# Nanobody design against a DUF1127 protein

The target is a DUF1127 domain-containing protein from Cereibacter changlensis.

Target sequence: MAYANTTHAAHSGLGDRLGMLVKAVKEALAQRRVFNQTVRELNALTQRELADLGIHRSMITRIATEAAYGK

Starting nanobody, numbered sequentially along the chain: QVQLQESGGGLVQPGGSLRLSCAASGLTFSDYYMGWFRQAPGKEREFVAMITSNGGGTDYADSVKGRFTISRDNGKNTVYLQMDSLKPEDTAVYYCAATAFYLEGGRLRILSASWGQGTQVTVSS

In silico complex, binder last:
Amino acid sequence: MAYANTTHAAHSGLGDRLGMLVKAVKEALAQRRVFNQTVRELNALTQRELADLGIHRSMITRIATEAAYGK
Amino acid sequence: QVQLQESGGGLVQPGGSLRLSCAASGLTFSDYYMGWFRQAPGKEREFVAMITSNGGGTDYADSVKGRFTISRDNGKNTVYLQMDSLKPEDTAVYYCAATAFYLEGGRLRILSASWGQGTQVTVSS
Repeated sequence: MAYANTTHAAHSGLGDRLGMLVKAVKEALAQRRVFNQTVRELNALTQRELADLGIHRSMITRIATEAAYGK
Repeated sequence: QVQLQESGGGLVQPGGSLRLSCAASGLTFSDYYMGWFRQAPGKEREFVAMITSNGGGTDYADSVKGRFTISRDNGKNTVYLQMDSLKPEDTAVYYCAATAFYLEGGRLRILSASWGQGTQVTVSS
């Protein structure tokens, strides 16, 4: 059995699966933070400020979804 | 530099139809949300319609829902506004807007909106 195969198998074991889970959870929390922050920041703008940016308040959720999750 | 050129405005009787076009250049059109805004004399510019960069989402001001349809052709770098059942209160200068977003450091950044020069729509009996 080649040493590289054993090393690769050890990297794909339980520790690797737990690491992938933690990474996935961290990524999900970061995405939710971006969504919430985008909604908060855009909702704090006045109607005139949103119009100057060429957007409308009704699009804030879609913009935040795209910013956080890539659509 | 981004350039937007509206066309298709004119004089029409109530109940009539017009189709506005906005040709864009100097940009990667498929990266931009496109919108139509209008400004009547003595009023502030108001939202009419908006469409996402890929065309998958649209929204409209309540006053135009069911009468106006926004669409885009990314192959021609053009956004359209089909206006049906026109009313005198639709009289305004119509402006095309292009807006892009990106993330920097986990925060949303909006590039400044680019605006056309406007096209006049007049609905009068």

Nothing here comes from an experiment: all structures and binding outcomes are computed predictions.

## Candidate 1: T52D

The binder's T52, in CDR2, rests against R62 on a target helix. Would T52D be expected to compromise the binder's hold?

No, the predicted hold tightens. D52 keeps the contact and adds a salt bridge to R62, so pairing opposite charges probably explains the gain. The replacement is carried forward.

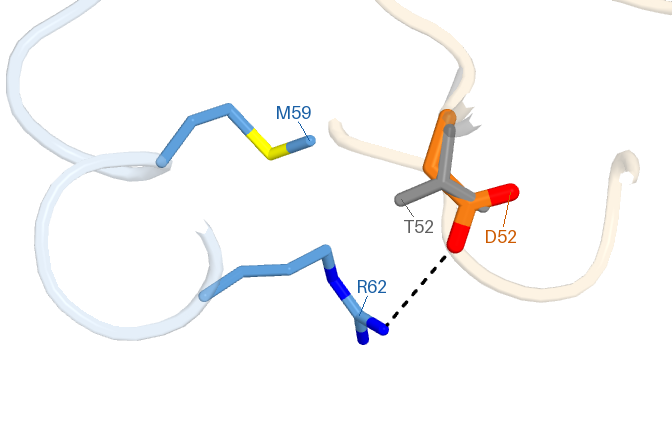
T52D beside target M59 and R62, with the old side chain gray, the new one orange and target residues blue. Throughout, dashed lines are the polar contacts of just the one model drawn; a bond that most other predictions lack is treated as absent in the text.

## Candidate 2: Y33H and G106Y

In CDR1, Y33 lies against target M59 and I63 and hydrogen-bonds to E66. In CDR3, G106 grazes target V34 and Q37. Is the Y33H and G106Y variant predicted to be better, worse or tied?

Worse. The complex cannot be modelled reliably, so the new contacts are unknown. The shorter histidine may fail to reproduce tyrosine's packing and hydrogen bond, though G106Y could also contribute.

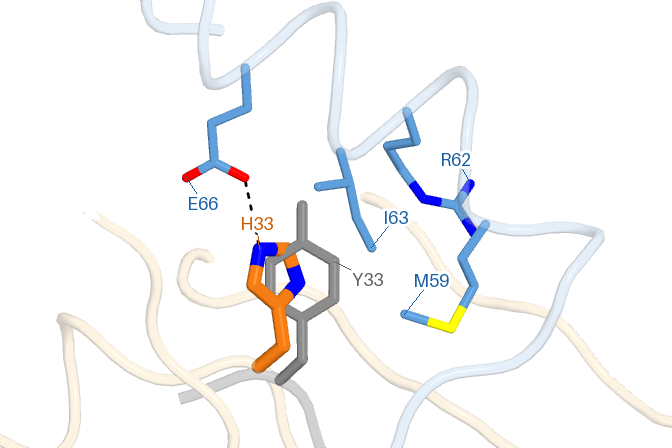
Y33H with target M59, R62, I63 and E66.

## Candidate 3: M50L and S53W

Both sit in CDR2, where M50 touches target I55 and M59 and S53 brushes the target's last residue, K71. What would you anticipate from M50L with S53W?

A decline in predicted binding. L50 keeps M59 but loses I55. W53 meets target E66 and K71, while the binder's D52 ends up near the like-charged E66. Lost nonpolar contact and repulsion are both plausible causes.

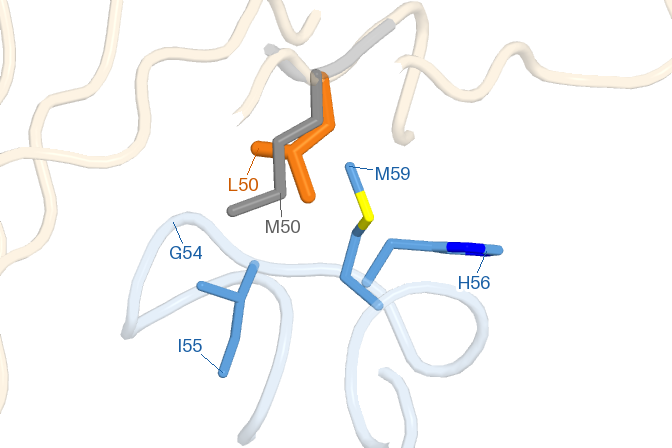
M50L with target G54, I55, H56 and M59.

## Candidate 4: Y33H and D59L

The binder's Y33 contacts target M59, I63 and E66, and D59 in CDR2 hydrogen-bonds to target S58. What happens to binding with Y33H and D59L?

It is predicted to get much weaker, and no dependable binding arrangement emerges. Leucine's side chain cannot hydrogen-bond, so this pair may remove two anchors on the same target helix.

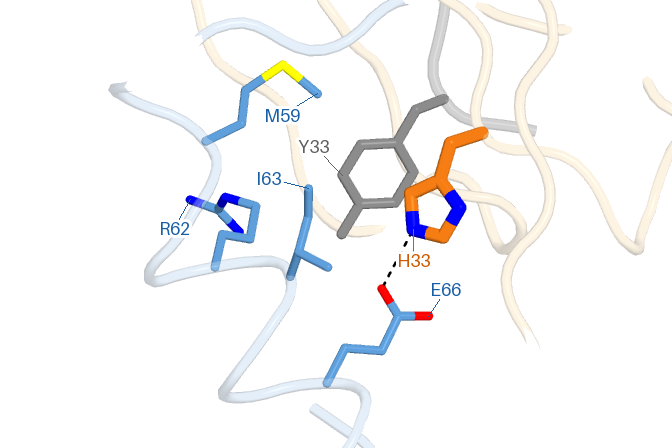
Y33H shown against target M59, R62, I63 and E66.

## Candidate 5: S30L and F101T

S30 in CDR1 skims target K71, while F101 in CDR3 leans on target I63. Is the variant with S30L and F101T predicted to bind worse than the best design so far?

Yes, it is. Neither new residue keeps a consistent contact, and the binder's D52 again approaches target E66. Small, polar threonine probably cannot cover I63 as the aromatic ring does, although the pair leaves the cause unsettled.

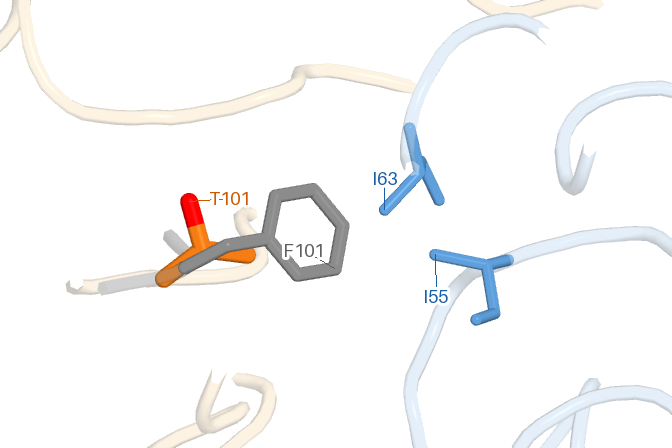
F101T with target I55 and I63.

## Candidate 6: S53D and I110V

In CDR2, S53 lightly touches target K71, and in CDR3, I110 sits against target L53. Would S53D with I110V disrupt binding?

No, predicted binding looks about the same. V110 still reaches L53, suggesting that a smaller nonpolar side chain can serve. D53 lies near the like-charged target E66, and the binder's L108 loses target L42, with no evident net cost. Neither replacement is kept.

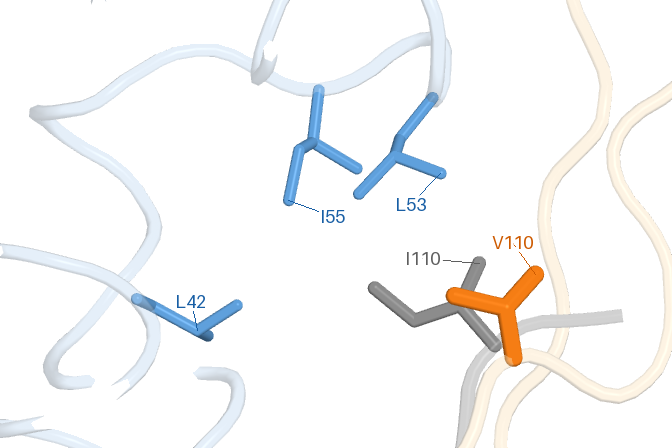
I110V with target L42, L53 and I55.

## Candidate 7: D59L and L103M

The binder's D59 touches and hydrogen-bonds to target S58, while L103 in CDR3 meets target V34 and A67. Would D59L with L103M likely loosen the binder's grip?

Yes, the predicted grip weakens, and the modelled arrangement is too uncertain to read. Methionine preserves nonpolar character, so losing the S58 hydrogen bond is the likelier explanation. Both candidates with D59L fare poorly, but neither isolates it.

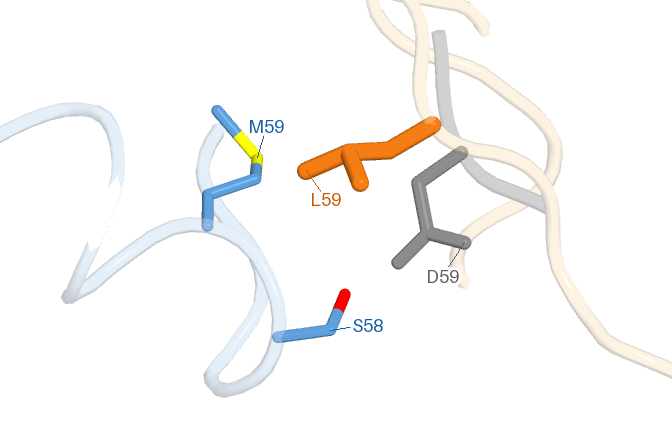
D59L with target S58 and M59.

## Candidate 8: S53I and G57D

These CDR2 residues make only glancing contacts, S53 with target K71 and G57 with target M59 and R62. Would you call the S53I and G57D variant better, worse or a tie?

Worse, by prediction. Aspartate near R62 might look attractive, but the binder cannot be placed with confidence, so there are no contacts to explain the result.

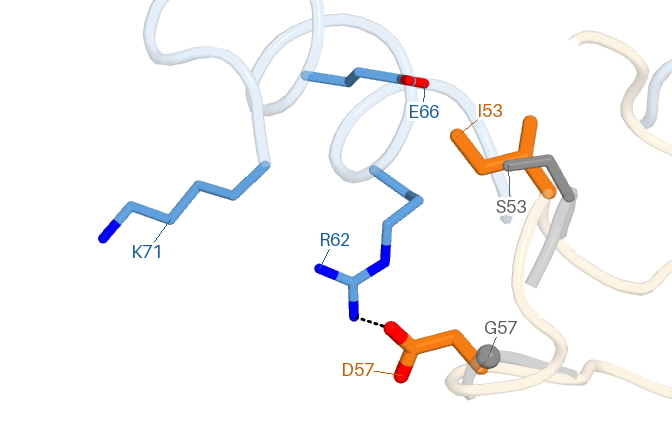
G57D and S53I with target R62, E66 and K71.

## Candidate 9: D52Y and T99H

The binder's D52 forms a salt bridge with target R62. In CDR3, T99 hydrogen-bonds to the backbone of target L53 and touches I55. If you tried D52Y and T99H, what would you expect?

A steep decline in predicted binding, with no trustworthy model of the complex. Tyrosine gives up the charge pair, and histidine may be too bulky to preserve threonine's backbone bond. Their separate effects are unknown.

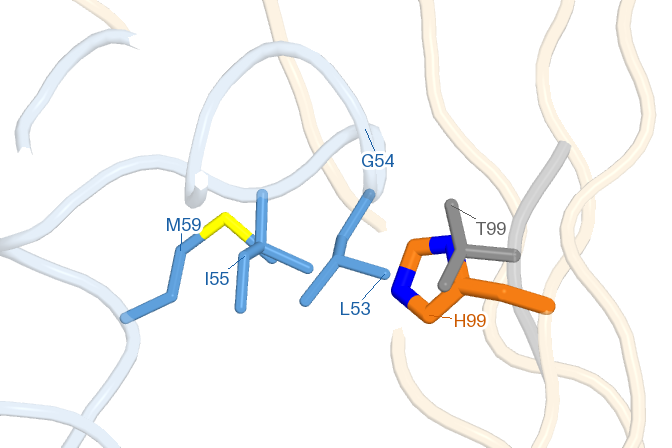
T99H with target L53, G54, I55 and M59.

## Candidate 10: S30N and A97L

S30 in CDR1 brushes target K71, and A97 at the base of CDR3 just reaches G54 in a target loop. How does binding respond to S30N and A97L?

It is predicted to weaken sharply, and the binder's placement becomes uncertain. Leucine may need more room than position 97 offers, though S30N cannot be ruled out.

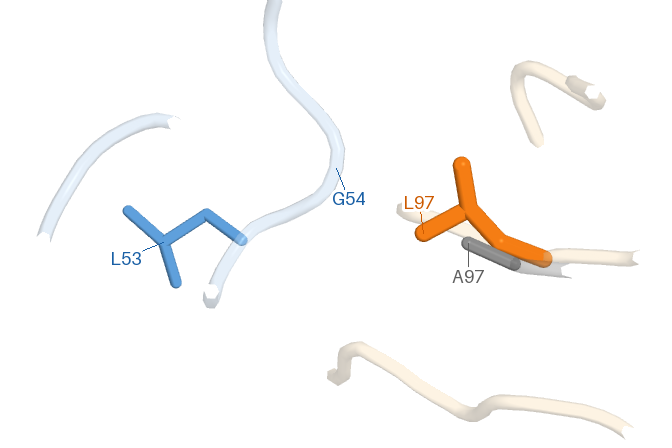
A97L with target L53 and G54.

## Candidate 11: Y33L and G106D

The binder's Y33 engages target M59, I63 and E66, while G106 skims target V34 and Q37. Does the Y33L and G106D variant bind worse than the best design so far?

Yes, it is predicted to be far worse, and its contacts cannot be read reliably. Leucine lacks both the ring and the hydroxyl of tyrosine, and aspartate may put a charge beside nonpolar V34. Either could hurt.

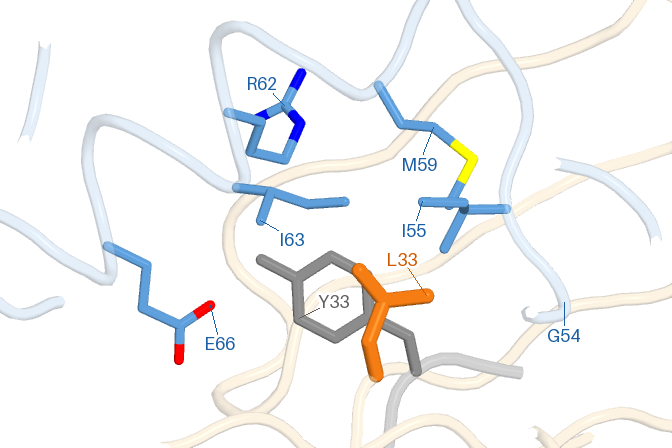
Y33L with target G54, I55, M59, R62, I63 and E66.

## Candidate 12: G57Y and G106L

G57 in CDR2 grazes target M59 and R62, and G106 in CDR3 grazes target V34 and Q37. Would G57Y with G106L disrupt binding?

No, predicted binding is enhanced. Y57 lies against R62, and L106 settles onto target A30 and V34. The binder's S53 gains a hydrogen bond to target E66, and its framework W115 gains one to the backbone of target D52. The binder's L108 trades target L42 for A67, and its D52 keeps the R62 salt bridge while losing close packing.

Side chains in place of glycines probably cover unused surface, though neither can be credited alone. Both are carried forward.

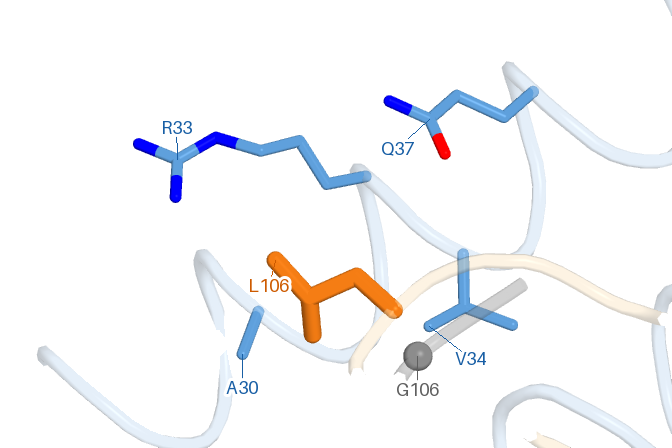
G106L with target A30, R33, V34 and Q37.

## Candidate 13: L111K and A113N

In CDR3, L111 has no lasting contact with the target, and A113 touches target L53. Would L111K with A113N likely weaken the hold?

Unlikely; the hold is predicted to tighten. N113 keeps the L53 contact and adds a hydrogen bond to its backbone, while K111 stays unengaged. The binder's W115 now rests on target D52, and its T99 loses target I55. The new bond is the most plausible source of the gain, though it is not isolated. Both replacements are kept.

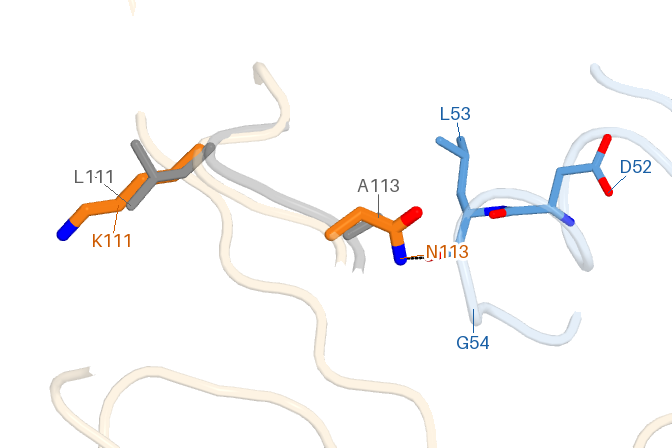
A113N and L111K with target D52, L53 and G54.

## Candidate 14: S53P

S53 in CDR2 now hydrogen-bonds to target E66. Is S53P predicted to come out better, worse or level?

Level. Proline loses the bond but still touches E66, and the binder's T99 regains target I55. The bond appears dispensable, or is offset by these contacts. S53 stays.

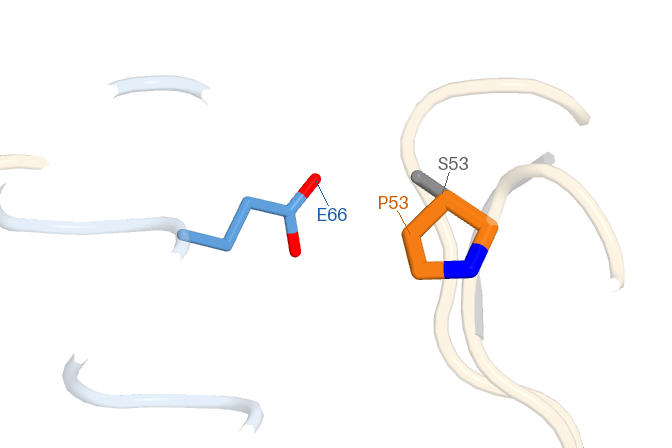
S53P with target E66.

## Candidate 15: I51Y and A97K

I51 in CDR2 has a faint contact with target M59, as does A97 in CDR3 with target G54. What outcome would you anticipate for I51Y with A97K?

A large predicted decline. Y51 makes no stable target contact, and K97 presses against G54. The binder's N113 loses its bond to the target L53 backbone, while L106 and L108 lose target R33 and A67. Binder E44 and N54 gain polar links to target R48 and E66, evidently without compensating. As with A97L, extra bulk may displace CDR3, but I51Y could share the responsibility.

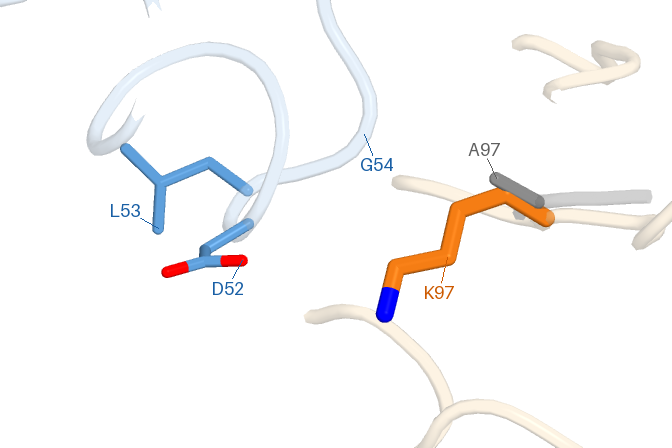
A97K with target D52, L53 and G54.

## Candidate 16: D52T and Y102E

The binder's D52 pairs with target R62, while Y102 in CDR3 has no regular target partner. What happens if we go with D52T and Y102E?

Predicted binding is roughly unchanged. T52 touches R62 without a salt bridge, and E102 remains unengaged. The binder's Y33 loses its packing against target E66, and S53 its bond to that residue. Perhaps the salt bridge matters less now that Y57 also meets R62. Neither replacement is adopted.

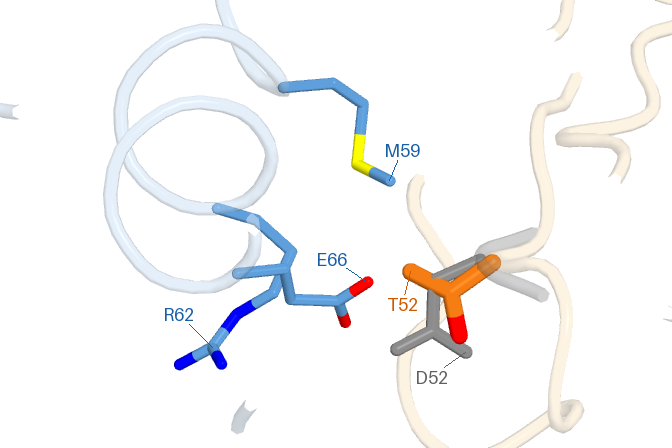
D52T with target M59, R62 and E66.

## Candidate 17: D52T and N54G

In CDR2, D52 forms its salt bridge with target R62, and N54 makes no persistent contact. Is the variant with D52T and N54G a worse binder than the best design so far?

No, the two are predicted to be about equivalent. T52 only brushes target M59 and E66, and the new glycine stays unengaged. Binder R45 and R109 gain salt bridges to target D52 and E41. The binder's D59 gains target M59, while F101 loses target I55. These shifts may offset the missing R62 bridge, and the pair is not kept.

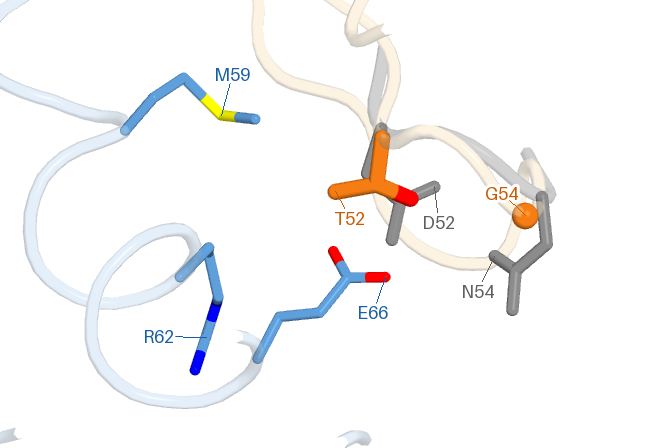
D52T and N54G with target M59, R62 and E66.

## The resulting design

Candidate 13 is the best overall, carrying T52D, G57Y, G106L, L111K and A113N. It is predicted to bind far better than the starting nanobody, with moderate confidence in the modelled interface.

Final sequence: QVQLQESGGGLVQPGGSLRLSCAASGLTFSDYYMGWFRQAPGKEREFVAMIDSNGGYTDYADSVKGRFTISRDNGKNTVYLQMDSLKPEDTAVYYCAATAFYLEGLRLRIKSNSWGQGTQVTVSS

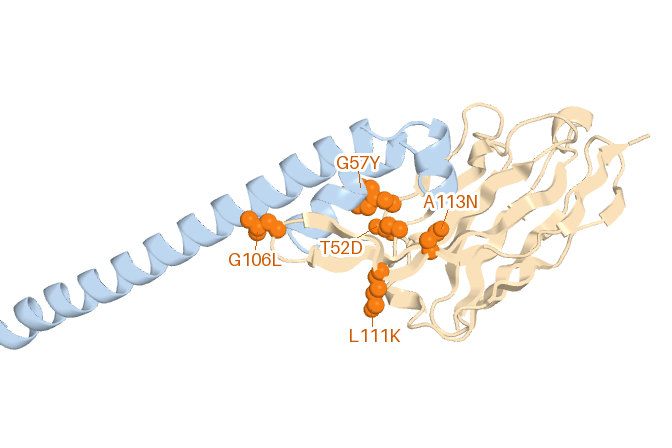
The final complex, with the target pale blue, the binder pale orange and side chains that differ from the start as orange spheres.

## What this target wants from a binder

Along the target helix bearing S58 to E66, the predictions favor a mix of aromatic and polar binder residues. Y33 covers M59 and I63 and bonds to E66, Y57 lies against R62, and D59 bonds to S58. An acid at binder position 52 helps early on, although threonine ties in later paired replacements.

Around the target's L53, I55 and I63, they favor nonpolar contacts from binder M50, F101 and I110, with valine apparently tolerated at 110. Small polar binder residues, T99 and N113, bond to the L53 backbone. Framework F37, F47 and W115 cover the target's A51 to H56 stretch.

On the target helix from A30 to E41, they favor leucines at binder positions 103, 106 and 108, with the binder's R107 pairing with E41.

The predictions argue against replacing binder Y33 or D59, shrinking M50 or F101, and enlarging A97 or T99. All of these cautions come from paired replacements, so each is tentative.